Designing a minibinder against a bacterial DUF4242 domain-containing protein

A glutamine on a strand of this bacterial DUF4242 domain-containing protein is the landmark of the site, hydrogen bonding to the backbone of a 79-residue helical minibinder. All structures here are computed, and every verdict on binding is a prediction drawn from them, not a measurement.

Target sequence: MGDKVKKMLSRYFIERNIKDIASMDGDGRKKTSCHSNNVLFEMQQEGKHIQWEYSYIAEDKTFCFYLSDSVDLIYEHSQRSGFPVDRVCEVFDSIDPTTSGDRL

Starting binder: SVEEDLRDLERAAEALLEAFRRVPPEEVREVQVAAGSIFQYLVMSIADGSDLSRREARRLKRIYRRFLRRLREVAEELA

Predicted complex (target, then binder):
């Protein structure tokens, strides 16, 4: 009750600069996902609150969305997985074409 | 089979969400992460252990994304 503001994990946007990442084939994408999953499972077994929502692959970078207790865990995942973090921002809300119709 | 696994995953999602709705407010953050971690593990076990067709992969992605969205929505309701 007194901590209602802290009842949800923070969402983070992460930009990772990875040269020529879009040229990675399907086998590479499978291995990359598996590696990230393994690191996340290890961290979660250690009691760390971090979850991968999804990522998009652009030509020379990825845009990733994670839920986490803190930005520190985003950097820890980066260190343990070898995936870079070039920008990280906390994200609070989203909008889309349907938002114009929201009734408050 | 993959079909059976996907149905089991959907049932697990509903069970986790139902259990989560009964969580005391002071435990919501930790239980949200635990439920998310359990579900991510289940999804990974299917994904990494299978050679999914395009249709199966799309269904698995939808199940995963829908669960994460619903889990956050319930957490917001409990706040």
């Amino acid at each position: 009750m007194g901590d209602k503001v802290k009842k949800m994990l923070s969402r983070y946007f992460i930009e990772r600069n990875i040269k020529d990442i879009a040229s990675m084939d399907g086998d590479g994408r499978k291995k990359t996902s598996c590696h990230s999953n393994n690191v996340l499972f290890e961290m979660q077994q250690e009691g760390k609150h971090i979850q991968w929502e999804y990522s998009y692959i652009a030509e020379d970078k990825t845009f990733c969305f994670y839920l986490s207790d803190s930005v520190d865990l985003i950097y820890e995942h980066s260190q343990r997985s070898g995936f870079p973090v070039d920008r990280v921002c906390e994200v609070f809300d989203s909008i889309d074409p349907t938002t114009s119709g929201d009734r408050l | 089979s993959v079909e059976e696994d996907l149905r089991d995953l959907e049932r697990a999602a509903e069970a986790l969400l139902e259990a989560f709705r009964r969580v005391p407010p002071e435990e919501v953050r930790e239980v949200q992460v635990a439920a998310g971690s359990i579900f991510q593990y289940l999804v990974m076990s299917i994904a990494d252990g299978s050679d999914l067709s395009r249709r199966e992969a799309r269904r698995l992605k939808r199940i995963y994304r829908r669960f994460l969205r619903r889990l956050r929505e319930v957490a917001e309701e409990l706040a």

That glutamine is target Q51. The binder's second helix runs past it, from target D69 and L9 to F41 and N37, while the third helix meets target M8, R11, W52 and E53. Each variant is made from, and compared with, the best design so far, called the parent sequence.

1. What does G36H+D48S do to binding? It weakens predicted binding, so the parent sequence stays. On the second helix, binder G36 only grazes target Q51, and binder D48 lies at the fringe of target C34 and N37. The variant cannot be placed reliably on the target. Histidine may crowd a spot where glycine needs little room, but the replacements are not tested separately.

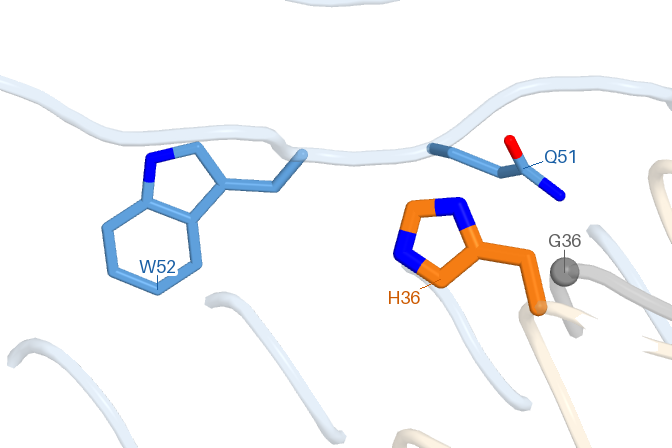
G36H beside target Q51 and W52, with the old side chain gray, the new one orange and target residues blue. These views use one predicted model apiece and draw its polar contacts as dashes; the discussion ignores those that don't recur across predictions.

2. How would V33I+Y41Q+Y64W change the interaction with the target? It is predicted to strengthen it, and all three carry forward. Binder I33 gives up valine's backbone hydrogen bond to target Q51 but extends its packing from target L9 and H49 to Q44 and I50, suggesting that the extra carbon fills space well. Binder Q41 rests on target F41, as tyrosine does. On the third helix, W64 lies against target Q51 and hydrogen bonds to the target backbone at E53 instead of W52.

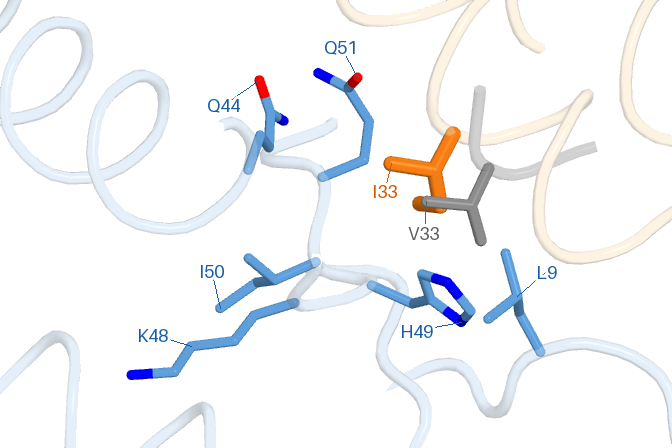
V33I among target L9, Q44, H49, I50 and Q51.

3. Up, down or flat: how does Q32Y+W64T+E76V affect binding? Down, in the model, and the variant is dropped. Threonine at binder position 64 loses tryptophan's contacts with target Q51 and E53, probably for lack of reach. Binder position 32 moves from target L9 to M8, and position 76 from target M8 to K6. The binder shifts, parting its I33 from target I50 and breaking the hydrogen bond from its S37 to target Q44.

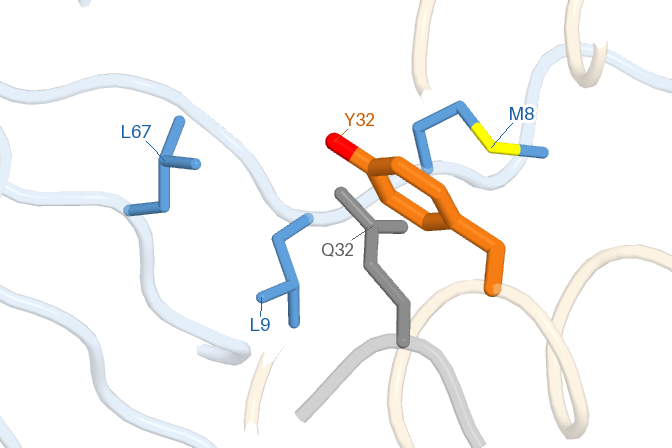
Q32Y with target M8, L9 and L67.

4. Should you expect R29Q+Q32W+I33H to boost binding? No, expect a decline; the parent sequence stands. Binder Q29 reduces a salt bridge with target D69 to a hydrogen bond, and binder W32 leaves target L9 for only glancing contacts. Binder H33 keeps target H49 but loses L9, Q44 and I50, so a polar ring may fit here less well than a branched hydrocarbon.

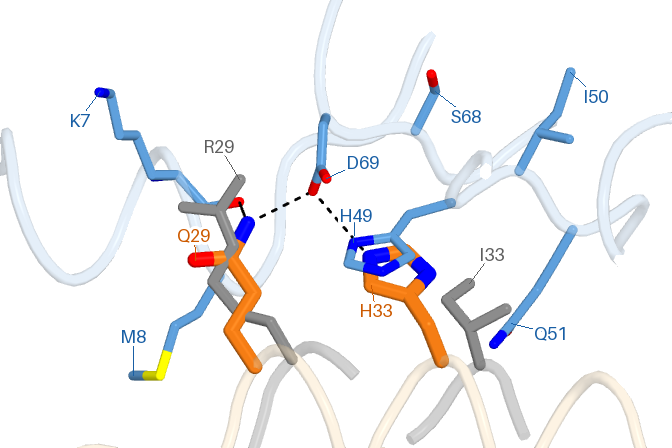
I33H and R29Q near target M8, H49, I50 and D69.

5. What does E26Q+R29A do to binding? Nothing notable; predicted binding holds steady, and the parent sequence is kept. Binder position 26 has no lasting target contact in either form. Binder A29 trades arginine's salt bridge to target D69 and packing against K6 and K7 for contact with target L9. The bridge appears dispensable, as ion pairs exposed to water often are.

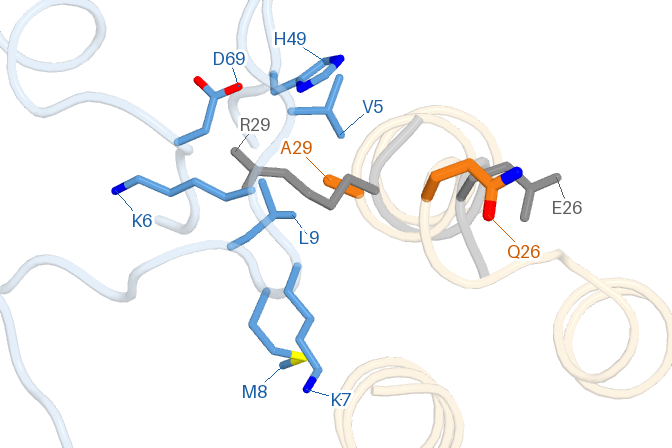
R29A and E26Q near target K6, K7, L9 and D69.

6. How would R65H+L68F+E76D change the interaction? It would weaken it, by prediction, so none of these third-helix replacements stays. Binder H65 still lies against target Y54, and binder F68 adds target Q51 and L67 to leucine's contact with E53. However, the shorter D76 loses target M8, and the binder moves, breaking its S37 hydrogen bond to target Q44. Extra local packing may come at the expense of the overall fit.

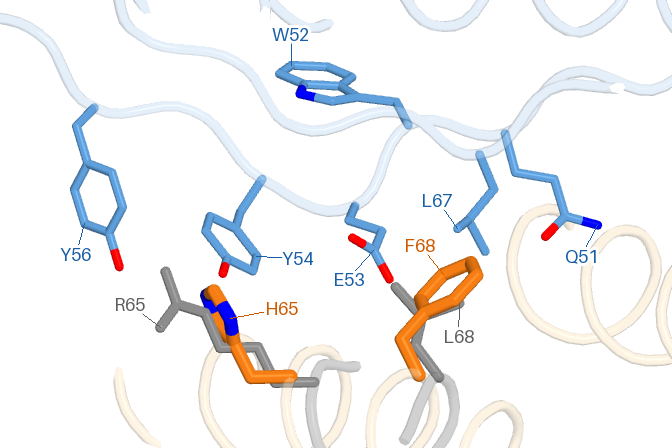
L68F and R65H with target Q51, E53, Y54 and L67.

7. Does R29K+W64Y send binding up or down, or leave it flat? The prediction is flat, and the parent sequence remains. Binder K29 preserves the positive charge and the salt bridge to target D69. Binder Y64 gives up tryptophan's packing against target Q51 but hydrogen bonds to the target backbone at W52 and E53. Either hydrogen-bonding aromatic seems to serve.

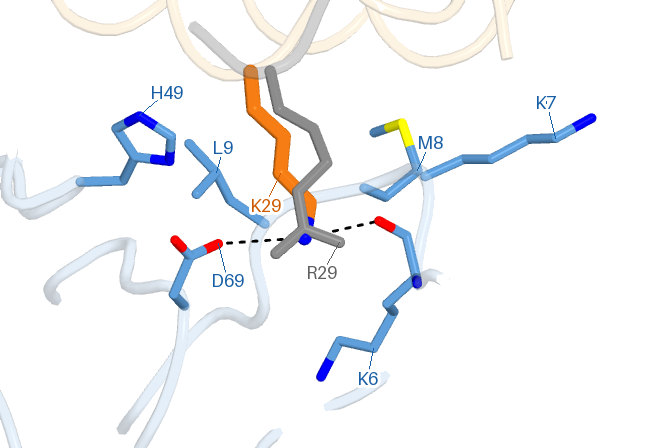
R29K beside target K6, K7, M8, L9 and D69.

8. Should you expect a boost from A15E+Q40S+R72D? Yes, a boost is predicted, and this becomes the parent sequence. Binder R72 touches target M8 and R11, putting two positive charges close together; aspartate turns that likely repulsion into a salt bridge with R11. Binder S40 loses glutamine's hydrogen bond to target N37, keeps the one to Q51 and settles against F41. Binder position 15, on the first helix, stays off the target. Both interface changes plausibly help, though neither is isolated.

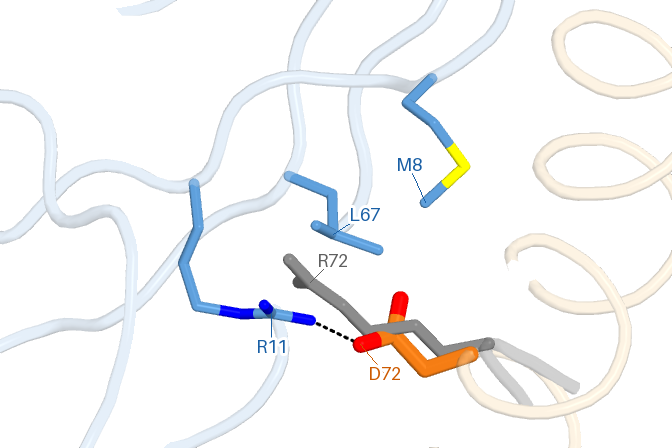
R72D with target M8, R11 and L67.

9. What does E30R+M44W do to binding? It greatly weakens predicted binding, and the variant is discarded. In the parent sequence, E30 just brushes target H49, while M44 lies along the target helix at N37 and F41. No dependable bound arrangement emerges for the variant. A rigid indole may not fit where flexible methionine does, although the charge reversal could also contribute.

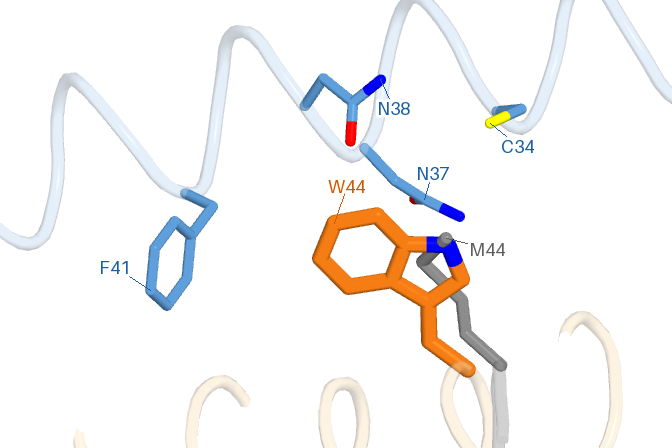
M44W against target C34, N37, N38 and F41.

10. How would E30S+D72L change the interaction? It likely wouldn't, according to the model, so the parent sequence stays. Binder S30 sits more firmly against target H49 than glutamate does. Binder L72 exchanges the salt bridge with target R11 for packing against target L67. Nonpolar contact may make up for the lost ion pair, and leucine also avoids placing a positive charge beside that arginine.

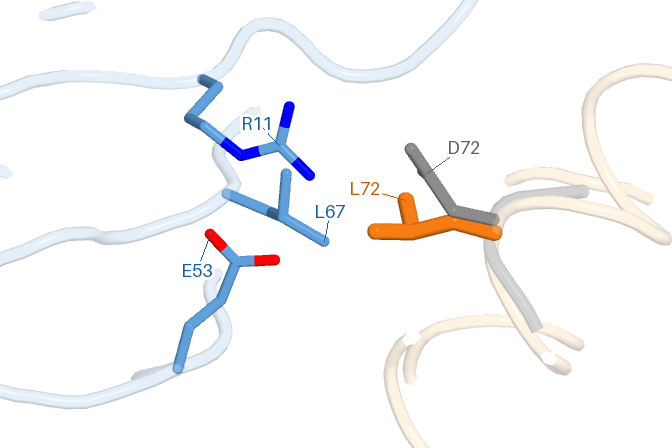
D72L near target R11, E53 and L67.

11. Up, down or flat: where does S37N+M44Q take binding? Far down, by prediction, and neither is kept. Binder S37 hydrogen bonds to target Q44 and, through its backbone, to Q51, while binder M44 covers target N37 and F41. The variant has no trustworthy placement, so its contacts are unknown. Asparagine may be too large for serine's niche, and glutamine may be a poorer partner than methionine for the aromatic ring.

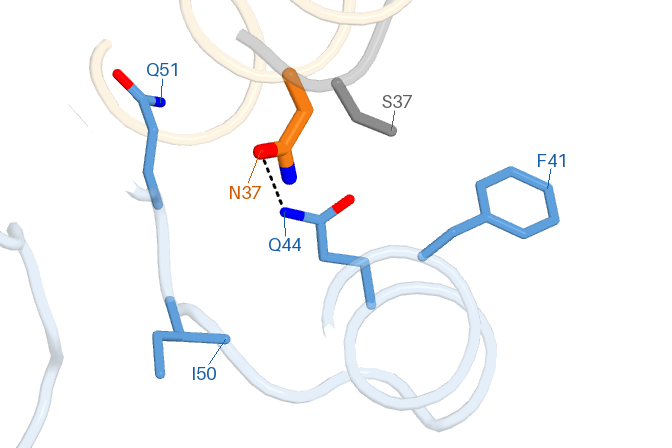
S37N among target F41, Q44, I50 and Q51.

12. Should you expect R29A+F39M to boost binding? Yes, computed binding improves, and both carry forward. Binder A29 retains contact with target K7 and L9 while shedding arginine's ties to target K6, M8 and D69. Neither residue at binder position 39 engages the target consistently. The contacts do not explain the gain, and since R29A is neutral alongside E26Q in an earlier parent sequence, alanine cannot simply take the credit.

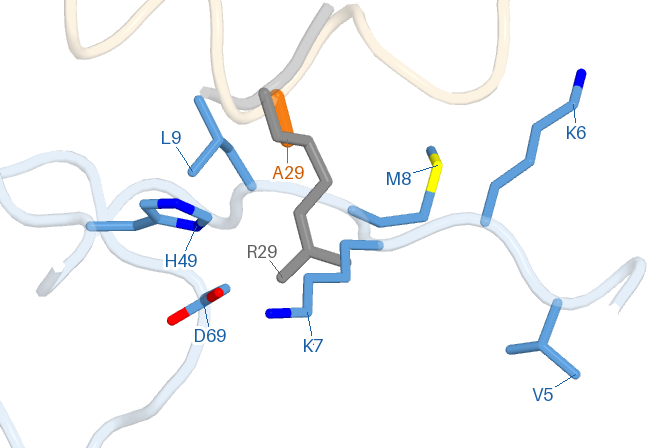
R29A with target K6, K7, M8, L9 and D69.

13. What does G36Y+D72A do to binding? It sharply weakens modelled binding, leaving the parent sequence in place. Where glycine hardly meets target Q51, binder Y36 presses against Q51 and L67, and binder A72 loses the salt bridge to target R11. The binder shifts, and its S37 and S40 lose their hydrogen bonds to target Q51. Since the D72L variant tolerates losing the bridge, crowding by tyrosine is a reasonable suspect.

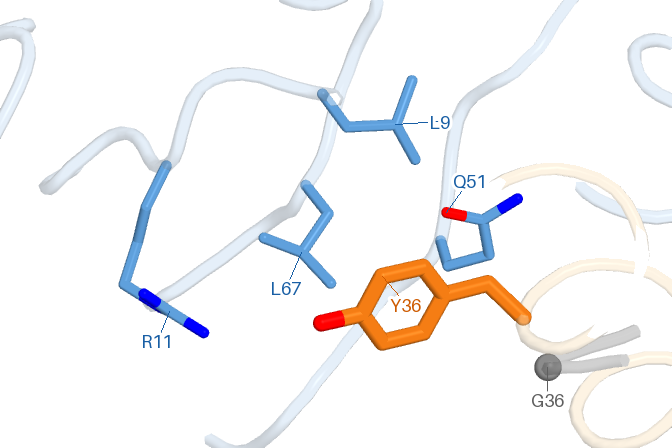
G36Y beside target L9, R11, Q51 and L67.

14. How would I33Y+D72E change the interaction? It is predicted to weaken it greatly, so both are dropped. Binder E72 preserves the salt bridge with target R11, whereas binder Y33 keeps target L9 and H49 but loses I50. The binder repositions, pulling its A29 and Q32 off target L9 and its S37 off target Q44. The ring may be too bulky, though the longer acid could also alter the fit.

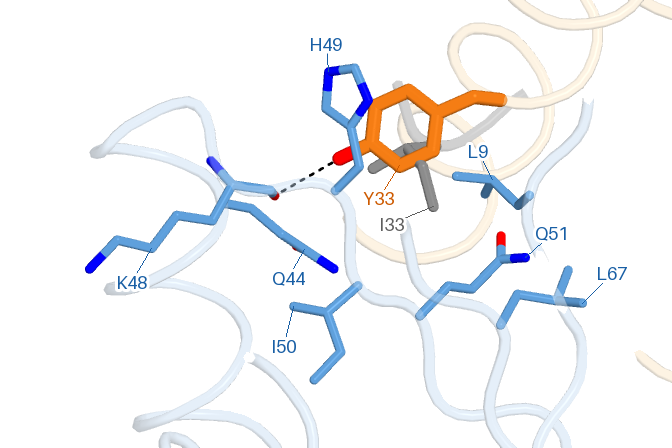
I33Y among target L9, Q44, H49 and I50.

15. Is binding up, down or flat with I33L+Q41W? Steeply down in the model, and the parent sequence holds. Binder L33 also keeps target L9 and H49 without reaching I50. Binder W41 stays on target F41 and adds Q45, but the binder moves and its S37 loses the hydrogen bonds to target Q44 and Q51. Leucine matches isoleucine in size, so its different branching may matter, or the bulk of tryptophan may be responsible.

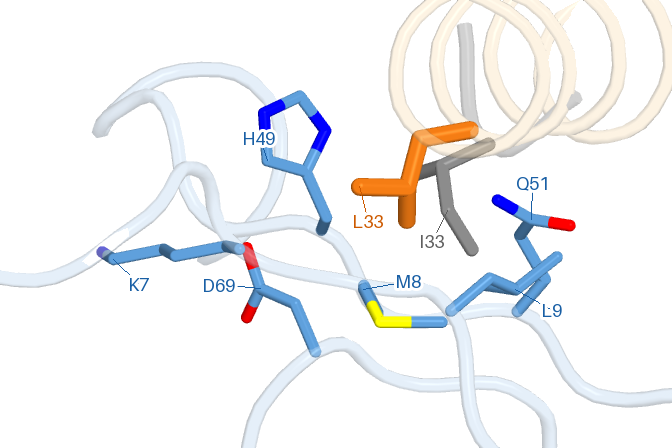
I33L near target L9, H49 and Q51, with the old binder laid onto the new pose.

16. Should you expect A29R+S40Q to boost binding? No, expect a large decline; neither reversion is kept. Binder R29 regains its salt bridge with target D69, but binder Q40 hydrogen bonds to target Q44 in place of serine's contacts with F41 and Q51, and the binder sits differently. Because arginine and alanine at position 29 fare alike in variant 5, the result hints that a small side chain at 40 matters.

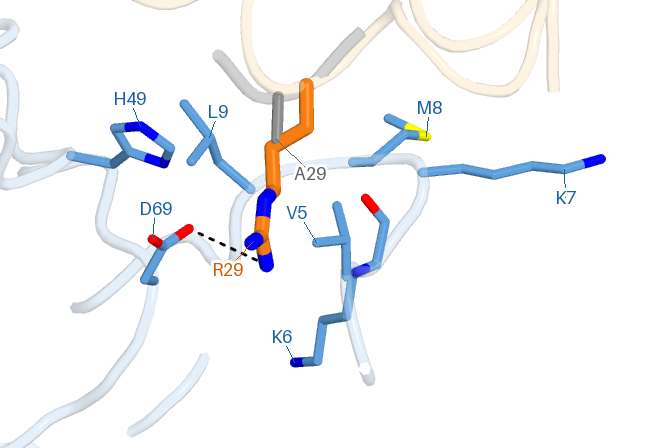
A29R beside target K7, M8, L9 and D69.

17. What does I33S+R65F do to binding? It weakens predicted binding severely, and the variant is set aside. Binder F65 rests on target Y54, which arginine only skims. Binder S33 keeps target L9 and H49 and gains a backbone hydrogen bond to Q51, but loses I50. The binder shifts, and its S37 again parts from target Q44. Serine may be too small and polar to stand in for isoleucine.

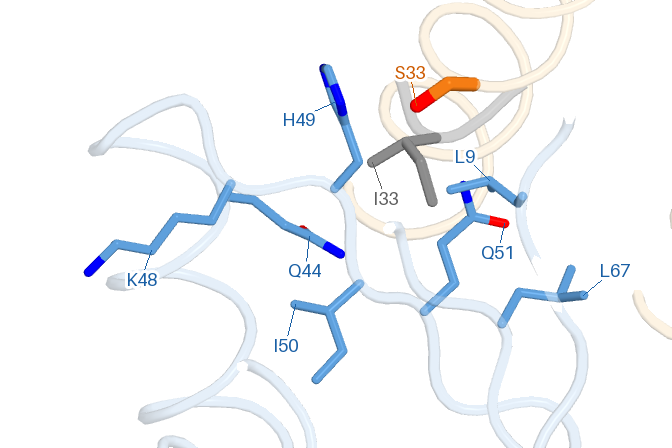
I33S with target L9, Q44, H49, I50 and Q51.

18. How would Q32R+A57E change the interaction? It would strengthen it, the model predicts, and both are kept. Binder R32 retains glutamine's contact with target L9 and extends to L67, despite nearing the like charge of target R11. Binder D72 also ends up near the like charge of target E53, while binder position 57 makes no persistent contact before or after. Packing by arginine's long stem may outweigh the repulsions, though an indirect effect of A57E is possible.

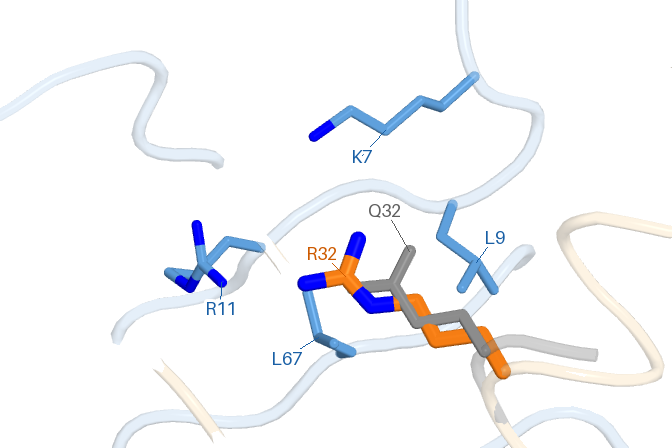
Q32R among target K7, L9, R11 and L67.

Variant 18 is the best design overall, with a confidently modelled interface and far better predicted binding than the start. It carries A15E+R29A+Q32R+V33I+F39M+Q40S+Y41Q+A57E+Y64W+R72D.

Final binder: SVEEDLRDLERAAEELLEAFRRVPPEEVAEVRIAAGSIMSQLVMSIADGSDLSRREERRLKRIWRRFLRRLDEVAEELA

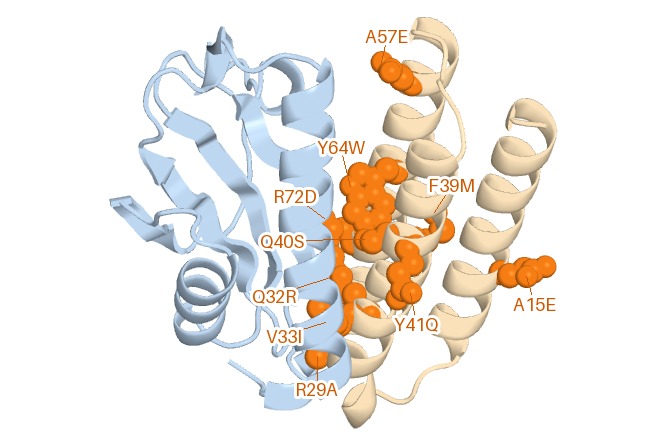
The final complex, with the target pale blue, the binder pale orange and side chains that differ from the start as orange spheres.

What does this target want from a binder? Replacements always come in groups here, so each preference is an inference. On the binder's second helix, the predictions favor isoleucine at 33 against target L9, H49 and I50, and small hydrogen-bonding serines at 37 and 40 facing target Q44 and Q51. Glycine at binder position 36 leaves room for close approach, while flexible binder M44 and Q41 cover target F41. Beside target L9, alanine suffices at binder position 29, and a long arginine at 32 also reaches target L67.

On the third helix, the predictions favor a hydrogen-bonding aromatic, tryptophan or tyrosine, at 64 against the target's strand backbone. At binder position 72 they favor aspartate paired with target R11, or leucine against target L67, over a positive charge.

The predictions argue against rings at binder positions 32, 33, 36 and 44, against leucine or serine at 33, and against enlarging the serines at 37 and 40. They also discourage gaining a local contact at the cost of displacing the binder, a pattern that repeatedly accompanies a broken hydrogen bond from binder S37 to target Q44 and weaker computed binding.